**Questions put to a two-helix binder on a putative endonuclease domain**

What does the binder cover? It lies across one face of the putative restriction endonuclease domain-containing protein from Cyanophyceae, where a loop near the start of the chain, the helix after it and the neighboring strands come together. Both the complexes and the binding outcomes described here are computed predictions; none of them is a laboratory measurement.

Target sequence: MRTLTKWTVSEYHNLIQKGILDHKRVELLDGELVEMAPESPLHRTVMDKGNDYLRSLLHGKAGVYEGHPITLTNSEPEPDIVVVQLPKSQYSERHPNASEIFLLIEVAKSTLSSDLSDKKNLYQKEGIKEYWVIDLVNNQLHIFKDLINAQYRSMTIYTEGNVIPNAFPNLEISVAKLLN

Starting binder sequence: QDRESNRRWFRRAMRALFRLILRLRDRDPDKAREAQQLMRVLLRAADQGGDGRRDARRARRAVRRLLRQ

Here is the predicted structure of the unmutated complex.
Amino acid sequence: MRTLTKWTVSEYHNLIQKGILDHKRVELLDGELVEMAPESPLHRTVMDKGNDYLRSLLHGKAGVYEGHPITLTNSEPEPDIVVVQLPKSQYSERHPNASEIFLLIEVAKSTLSSDLSDKKNLYQKEGIKEYWVIDLVNNQLHIFKDLINAQYRSMTIYTEGNVIPNAFPNLEISVAKLLN
Amino acid sequence: QDRESNRRWFRRAMRALFRLILRLRDRDPDKAREAQQLMRVLLRAADQGGDGRRDARRARRAVRRLLRQ
Repeated sequence: MRTLTKWTVSEYHNLIQKGILDHKRVELLDGELVEMAPESPLHRTVMDKGNDYLRSLLHGKAGVYEGHPITLTNSEPEPDIVVVQLPKSQYSERHPNASEIFLLIEVAKSTLSSDLSDKKNLYQKEGIKEYWVIDLVNNQLHIFKDLINAQYRSMTIYTEGNVIPNAFPNLEISVAKLLN
Repeated sequence: QDRESNRRWFRRAMRALFRLILRLRDRDPDKAREAQQLMRVLLRAADQGGDGRRDARRARRAVRRLLRQ
């Protein structure tokens, strides 16, 4: 019985609709139901400040969601921060898909290894154009971008200074404000 | 009635199987995979209505056996 019995996104939505998953915080990752780790106060604080900071910078240019699902081909993760195409009203009946996402950010401490490996590979395969990891273990920002043939061609680590997301070439984002 | 009793059983069974998968994924992956296959069978049977009744009865027996272990 080692056959691949991966859940589809459609089946996942059916489980949610029927209330099967109500008592657990889960994601669908590459067809697998994965329980989310409990959120620490530090993780929430960094995520909340990052969302506030990005919303202030992107007012009128993009939507910013905090801890809400996105719908991919074989996954429905709940990324900590996602920057999406406006208007937000288009997401009243469905979650954003990969083509509607400018930037996806995970805040990582206990999950750092997975966020830099399995989740990075999932996001690049699913067409997420730019992926950032706020690394609370090493106090640094990892940036994966320049997606070509389902692979990020650029990976850079920053501890200070300003970074510019590809989708907003005139937007300077302070590394220190994301890390603190 | 029978429809409501079947829905209540279905939700309880599915939640029990889901919890089993989460608990056993690393410790007994074969049992976790069996639980996942039963969940999928039950989900499809619930959506099929009358056509799914034979699959649902078979799955109920398998659920009882699996959850007893």

Which residues meet? On the target, the loop offers R2 to W7, the helix offers E11, N14, L15 and K18, and beyond them lie G19 to K24, V26 and L33 to E35. The surface mixes greasy patches with charges of both signs. The binder is a 69-residue minibinder that touches it with two helices. At each step, replacements are made in the parent, the best design so far.

1. Is the combination of F18M, R33S, Q36L and D47T predicted to improve binding to the target? In the parent, the binder's F18, on its first helix, touches the target's L21, K24, V26 and L33. The other three sit on the second helix: R33 lies against R2, Q36 contacts W7 and hydrogen-bonds to the backbone of T5, and D47 hydrogen-bonds to N14 and forms a salt bridge with K18. No, the prediction is far weaker binding, and the parent stays. M18 keeps only L21 and L33, S33 still meets R2, L36 rests on T5 and W7, and T47 has only faint contact with N14 and K18. One likely factor is that leucine's side chain cannot hydrogen-bond to T5, but four replacements arrive together and none can be singled out.

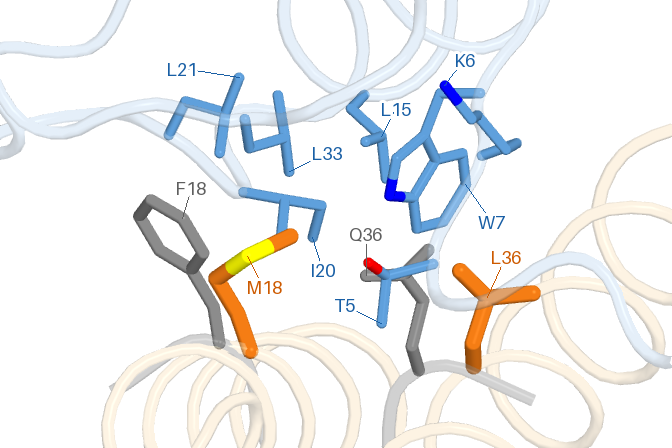
Close-up of F18M and Q36L, with the old side chains in gray, the new ones in orange and the target's T5, K6, W7, L15, I20, L21 and L33 in blue. In every panel, a dashed line is a polar contact in that particular model; only those that persist from model to model count as bonds in the text.

2. Should F10V, M14S, R33H and R40K go into the affinity-maturation round together? On the binder's first helix, F10 touches the target's K18 and M14 touches I20. On the second, R33 meets R2, while R40 contacts T5 and W7, hydrogen-bonds to the backbone of K6 and pairs with E11. No; the set is predicted to undermine binding, so the parent is unchanged. V10 loses steady contact, S14 still reaches I20, H33 shifts to T5, and K40 keeps W7, the K6 backbone bond and the E11 salt bridge. Serine probably gives I20 less nonpolar surface than methionine did, though the shared result cannot be pinned on it.

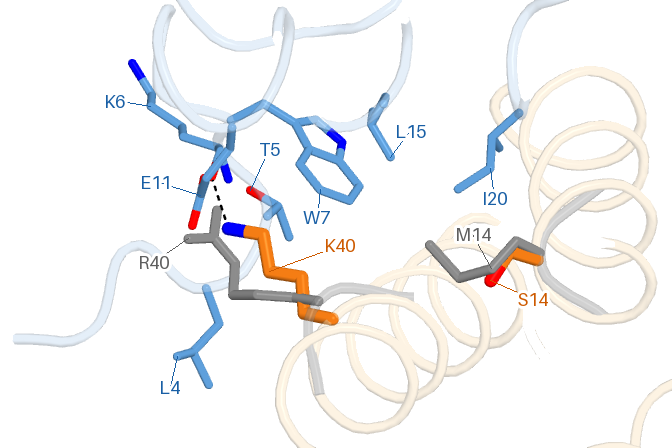
Close-up of R40K and M14S beside the target's L4, T5, K6, W7, E11, L15 and I20.

3. Suppose Q37N were introduced into the binder. What would happen to its binding? Q37 sits on the second helix and only grazes the target's T5. Probably little change at all, by prediction, and the parent stays. N37 has no steady contact with the target. Asparagine is shorter than glutamine but equally polar, so the likely reason is that there was little contact here to lose.

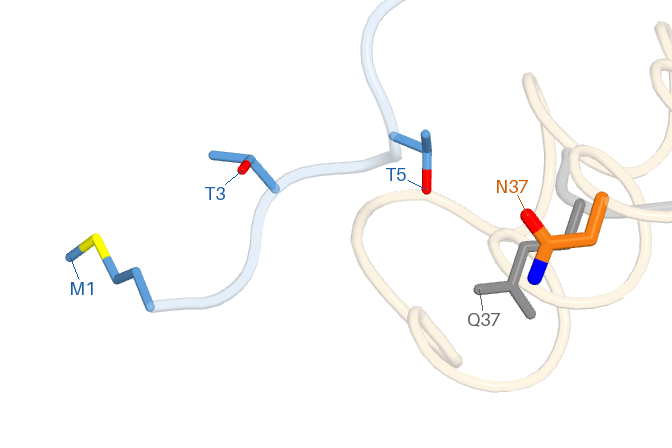
Close-up of Q37N beside the target's M1, T3 and T5.

4. Would swapping the parent for the F10K variant improve our hit against the target? F10, on the binder's first helix, lies against the target's K18. No, it is predicted to be a lateral change, and F10 remains in the parent. K10 has no steady contact, while the binder's M39 picks up the target's L15. Two lysines carry like charges, which may keep K10 away from K18; the even outcome suggests that the original contact contributes little.

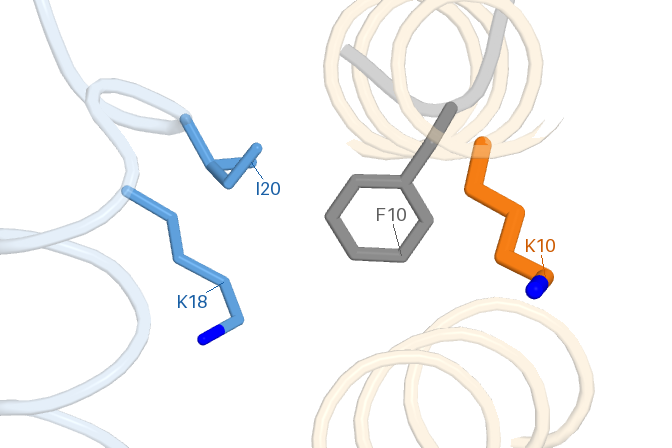
Close-up of F10K beside the target's K18 and I20.

5. May I ask whether the M39I variant is expected to bind the target less or more avidly than the parent? M39 is on the second helix, in contact with the target's W7. Far less avidly, according to the prediction, so M39 stays. I39 still touches W7, but elsewhere the binder's F18 loses V26 and its L43 loses N14. Isoleucine is branched and less flexible than methionine, which may suit this spot poorly, yet the contacts alone do not account for so large a drop.

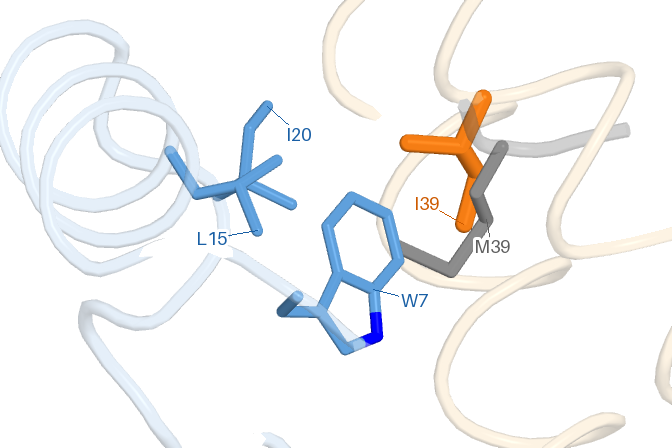
Close-up of M39I beside the target's W7, L15 and I20.

6. Compare the R40H variant with the parent: which is predicted to bind the target more tightly? R40, on the second helix, touches the target's T5 and W7, hydrogen-bonds to the backbone of K6 and forms a salt bridge with E11. The R40H variant does, and it becomes the new parent. H40 keeps T5 and W7 but gives up both the K6 bond and the E11 salt bridge. The listed contacts therefore do not explain the gain; a plausible reading is that a side chain both aromatic and polar suits the space beside W7 and T5.

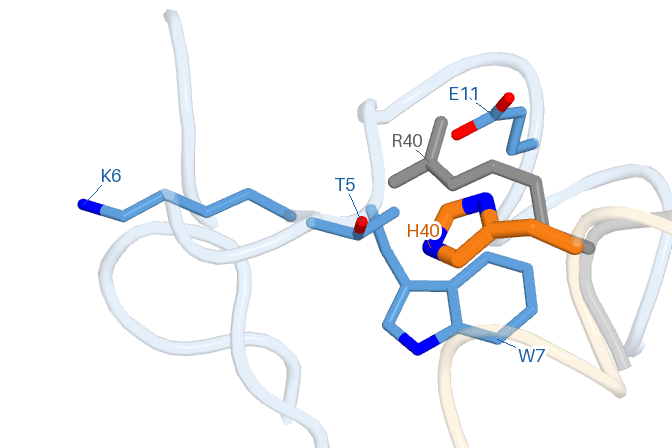
Close-up of R40H beside the target's T5, K6, W7 and E11.

7. Is the group R19L, L22R, D30E and Q36R predicted to improve binding, now that H40 is in the parent? On the first helix, R19 has slight contact with the target's K24, and L22 touches K24 and E35. On the second, D30 has no steady contact, while Q36 meets W7 and bonds to the backbone of T5. No, it is predicted to make binding worse, and the parent is kept. L19 still grazes K24 and E30 remains without contact. R22 pairs with E35, and R36 pairs with E32 and keeps the T5 backbone bond but loses W7. The new salt bridges apparently do not make up for what is lost, perhaps including the W7 contact, though no single replacement can be blamed.

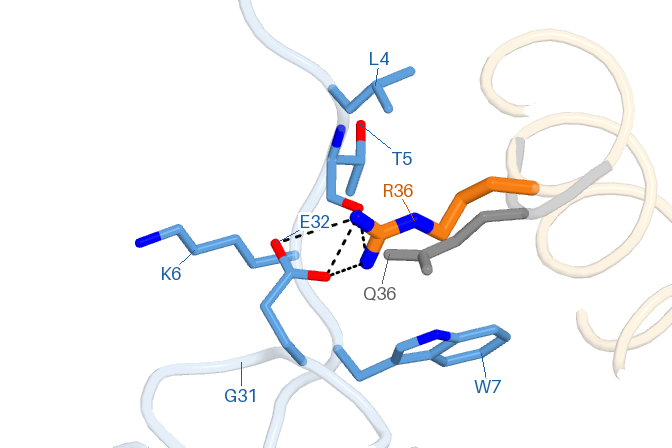
Close-up of Q36R beside the target's L4, T5, K6, W7, G31 and E32.

8. Should Q36N go into the affinity-maturation round? Q36 again starts from its contact with the target's W7 and its bond to the backbone of T5. Yes; it is predicted to boost binding, and N36 joins H40 in the parent. N36 keeps both of those contacts, adds L4 and gains a hydrogen bond to W7, while the binder's H40 now bonds to the T5 backbone. Asparagine is the shorter amide, and its compact polar side chain probably fits this corner better.

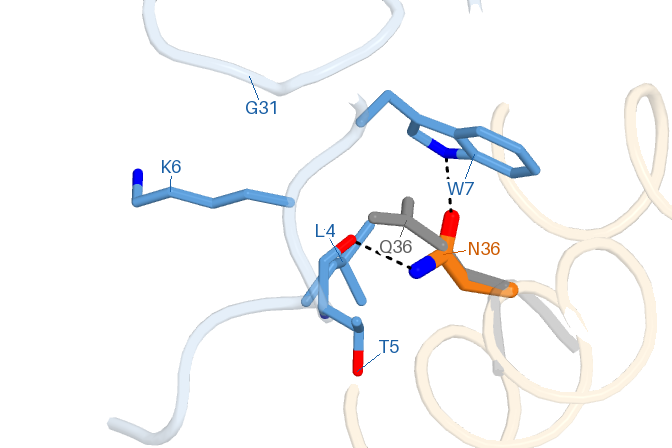
Close-up of Q36N beside the target's L4, T5, K6, W7 and G31.

9. Suppose D47N were introduced into the binder. What would happen to its binding? D47, on the second helix, hydrogen-bonds to the target's N14 and forms a salt bridge with K18. Probably little change, the prediction says, and D47 stays for now. N47 has only light contact with N14 and K18, and the binder's L43 loses N14. Asparagine is polar but uncharged, so it cannot keep the salt bridge; the even result suggests that this charge pair adds little.

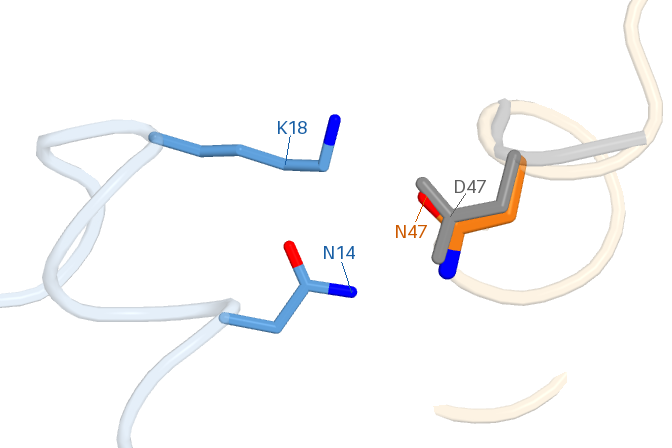
Close-up of D47N beside the target's N14 and K18.

10. Would swapping the parent for the variant with F18L, R33L, L43F and D47E improve our hit? The binder's F18 touches the target's L21, K24, V26 and L33. R33 lies against R2, a like charge, and L4; L43 meets N14, L15 and K18; D47 bonds to N14 and pairs with K18. No, the prediction is a lateral change, and none of the four is carried forward. L18 loses only V26, L33 keeps L4, F43 trades K18 for W7 and E11, and E47 keeps N14 but not the salt bridge. Leucine at 18 remains nonpolar, which may help preserve that patch, but gains and losses within the group could be masking one another.

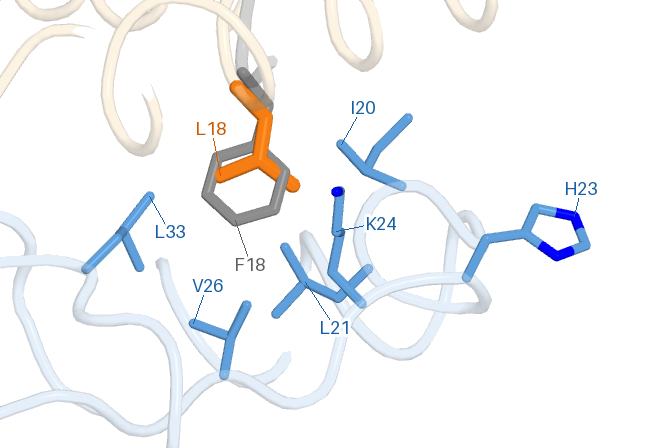
Close-up of F18L beside the target's I20, L21, H23, K24, V26 and L33.

11. May I ask whether the L43P variant is expected to bind the target less or more avidly than the parent? L43, on the second helix, rests against the target's N14, L15 and K18. Less avidly, by prediction, so L43 stays. P43 makes no steady contact, and the binder's F10 and R15 also lose K18 and H23 respectively. Proline commonly disrupts helices, and that, along with the lost leucine contacts, is the likely cause.

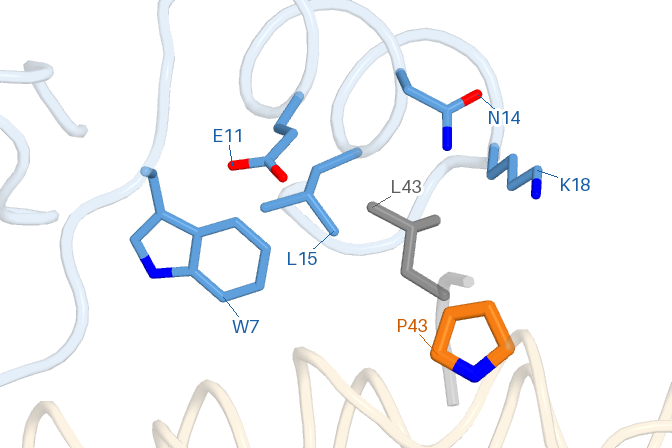
Close-up of L43P beside the target's W7, E11, N14, L15 and K18.

12. Compare the variant carrying R15K, Q37M, H40F and L43F with the parent: which is predicted to bind more tightly? The binder's R15 touches the target's I20 and H23, bonds to the backbone of G19 and pairs with D22. Q37 hydrogen-bonds to T5, H40 bonds to the T5 backbone and touches T5 and W7, and L43 meets N14, L15 and K18. The parent does, and it stays. K15 retains only I20, M37 touches T5, F40 meets L4 and W7, and F43 reaches W7, E11, N14 and L15. The side chains of M37 and F40 cannot replace the hydrogen bonds to T5, a likely contributor, although the four effects remain tangled.

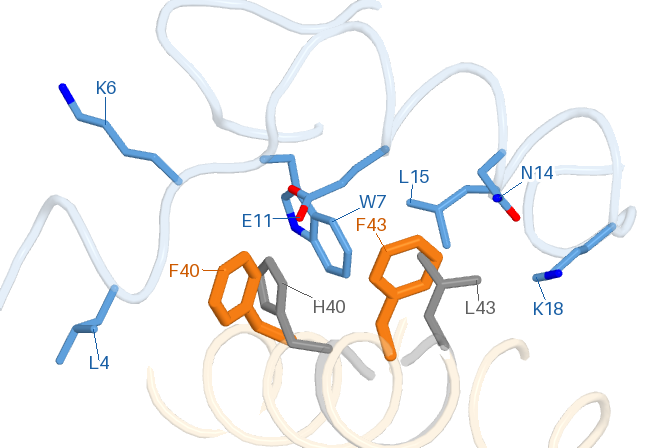
Close-up of L43F and H40F beside the target's L4, K6, W7, E11, N14, L15 and K18.

13. Is L43W predicted to improve binding to the target? L43 still holds its place against the target's N14, L15 and K18. No, it is predicted to make binding worse, and leucine remains. W43 keeps all three contacts and adds W7 and E11, but elsewhere the binder's F10 loses K18, R15 loses H23 and N36 loses L4. Tryptophan is much larger than leucine, so it may disturb its surroundings; the wider contact at 43 does not itself explain the loss.

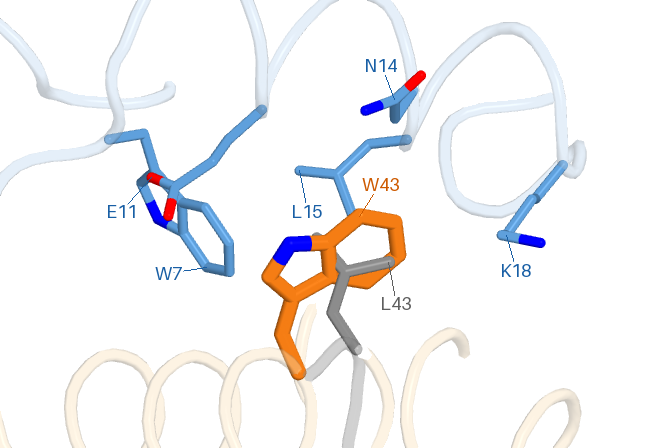
Close-up of L43W beside the target's W7, E11, N14, L15 and K18.

14. Should H40F go into the affinity-maturation round by itself? H40 touches the target's T5 and W7 and hydrogen-bonds to the backbone of T5. No; it is predicted to undermine binding, and H40 stays. F40 touches T5, K6, W7 and E11, more residues than before. Phenylalanine keeps the aromatic ring but cannot make the hydrogen bond to T5, which is the likeliest reason.

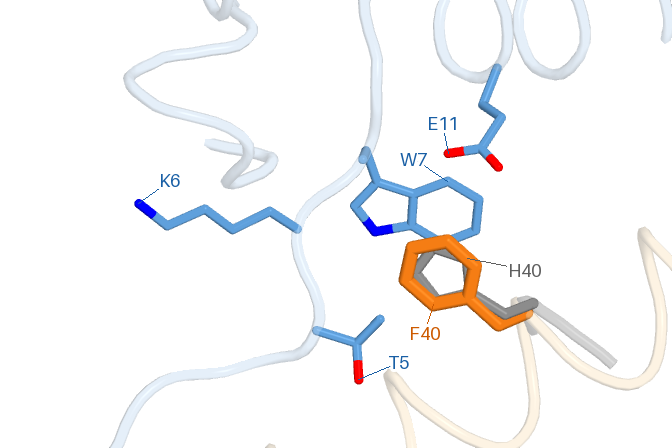
Close-up of H40F beside the target's T5, K6, W7 and E11.

15. Suppose Q1S, F18L, R25V and D47N were introduced together. What would happen to binding? The binder's Q1, in a loop, has no steady contact. F18 touches the target's L21, K24, V26 and L33, R25 bonds to the backbone of L33, and D47 bonds to N14 and pairs with K18. It would likely improve, by prediction, and all four enter the parent. S1 remains without contact, L18 keeps L21 and K24, V25 barely meets L4, and N47 keeps its bond to N14. The contacts are fewer, so they do not explain the gain; a smaller nonpolar side chain at 18 may fit better, but the credit cannot be divided.

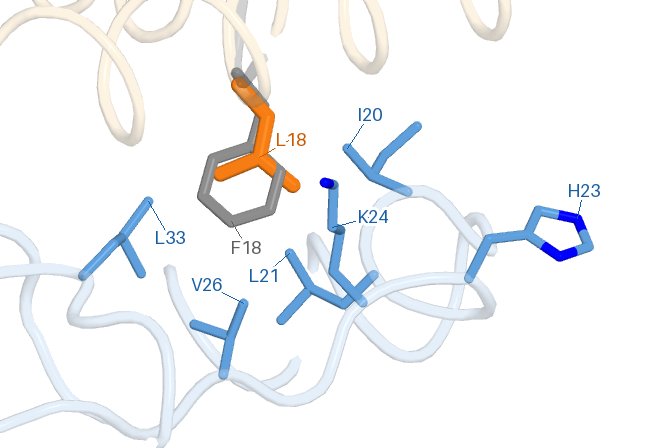
Close-up of F18L beside the target's I20, L21, H23, K24, V26 and L33.

Which design is best overall? It is the last parent, carrying Q1S, F18L, R25V, Q36N, R40H and D47N, and it is predicted to bind far better than the starting design.

Final binder sequence: SDRESNRRWFRRAMRALLRLILRLVDRDPDKAREANQLMHVLLRAANQGGDGRRDARRARRAVRRLLRQ

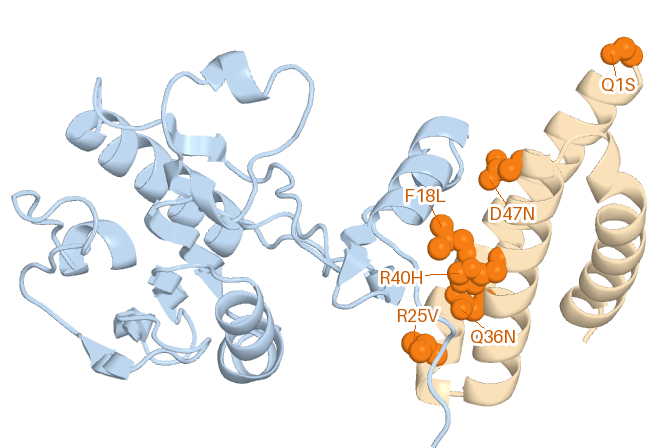
The whole final complex, with the target in pale blue, the binder in pale orange and the side chains that differ from the start shown as orange spheres.

What does this target want from a binder? Around its T5 and W7, the predictions favor compact, polar side chains on the binder's second helix. Position 36 does best with asparagine; leucine and arginine appear only in losing groups. Position 40 favors histidine, both aromatic and able to hydrogen-bond, over arginine or phenylalanine. Position 39 favors methionine, with isoleucine strongly disfavored.

Against N14, L15 and K18, leucine at 43 is the safest choice. Proline and tryptophan each lose alone, while phenylalanine appears in one neutral group and one losing group. At 47, a polar side chain that can reach N14 seems sufficient, since losing the charge alone costs little.

On the first helix, position 18 calls for a nonpolar side chain, and leucine is acceptable in company. M14, R15 and L22 are best kept, though their replacements were tested only in groups. Positions 10 and 37 tolerate at least lysine and asparagine, respectively. The roles of 25 and 33 remain unresolved.

What should be avoided? The predictions advise against proline at 43, excess bulk there, and purely nonpolar side chains at 40. They also warn against counting contacts: W43 and F40 each touch more of the target, yet both are predicted to bind less well.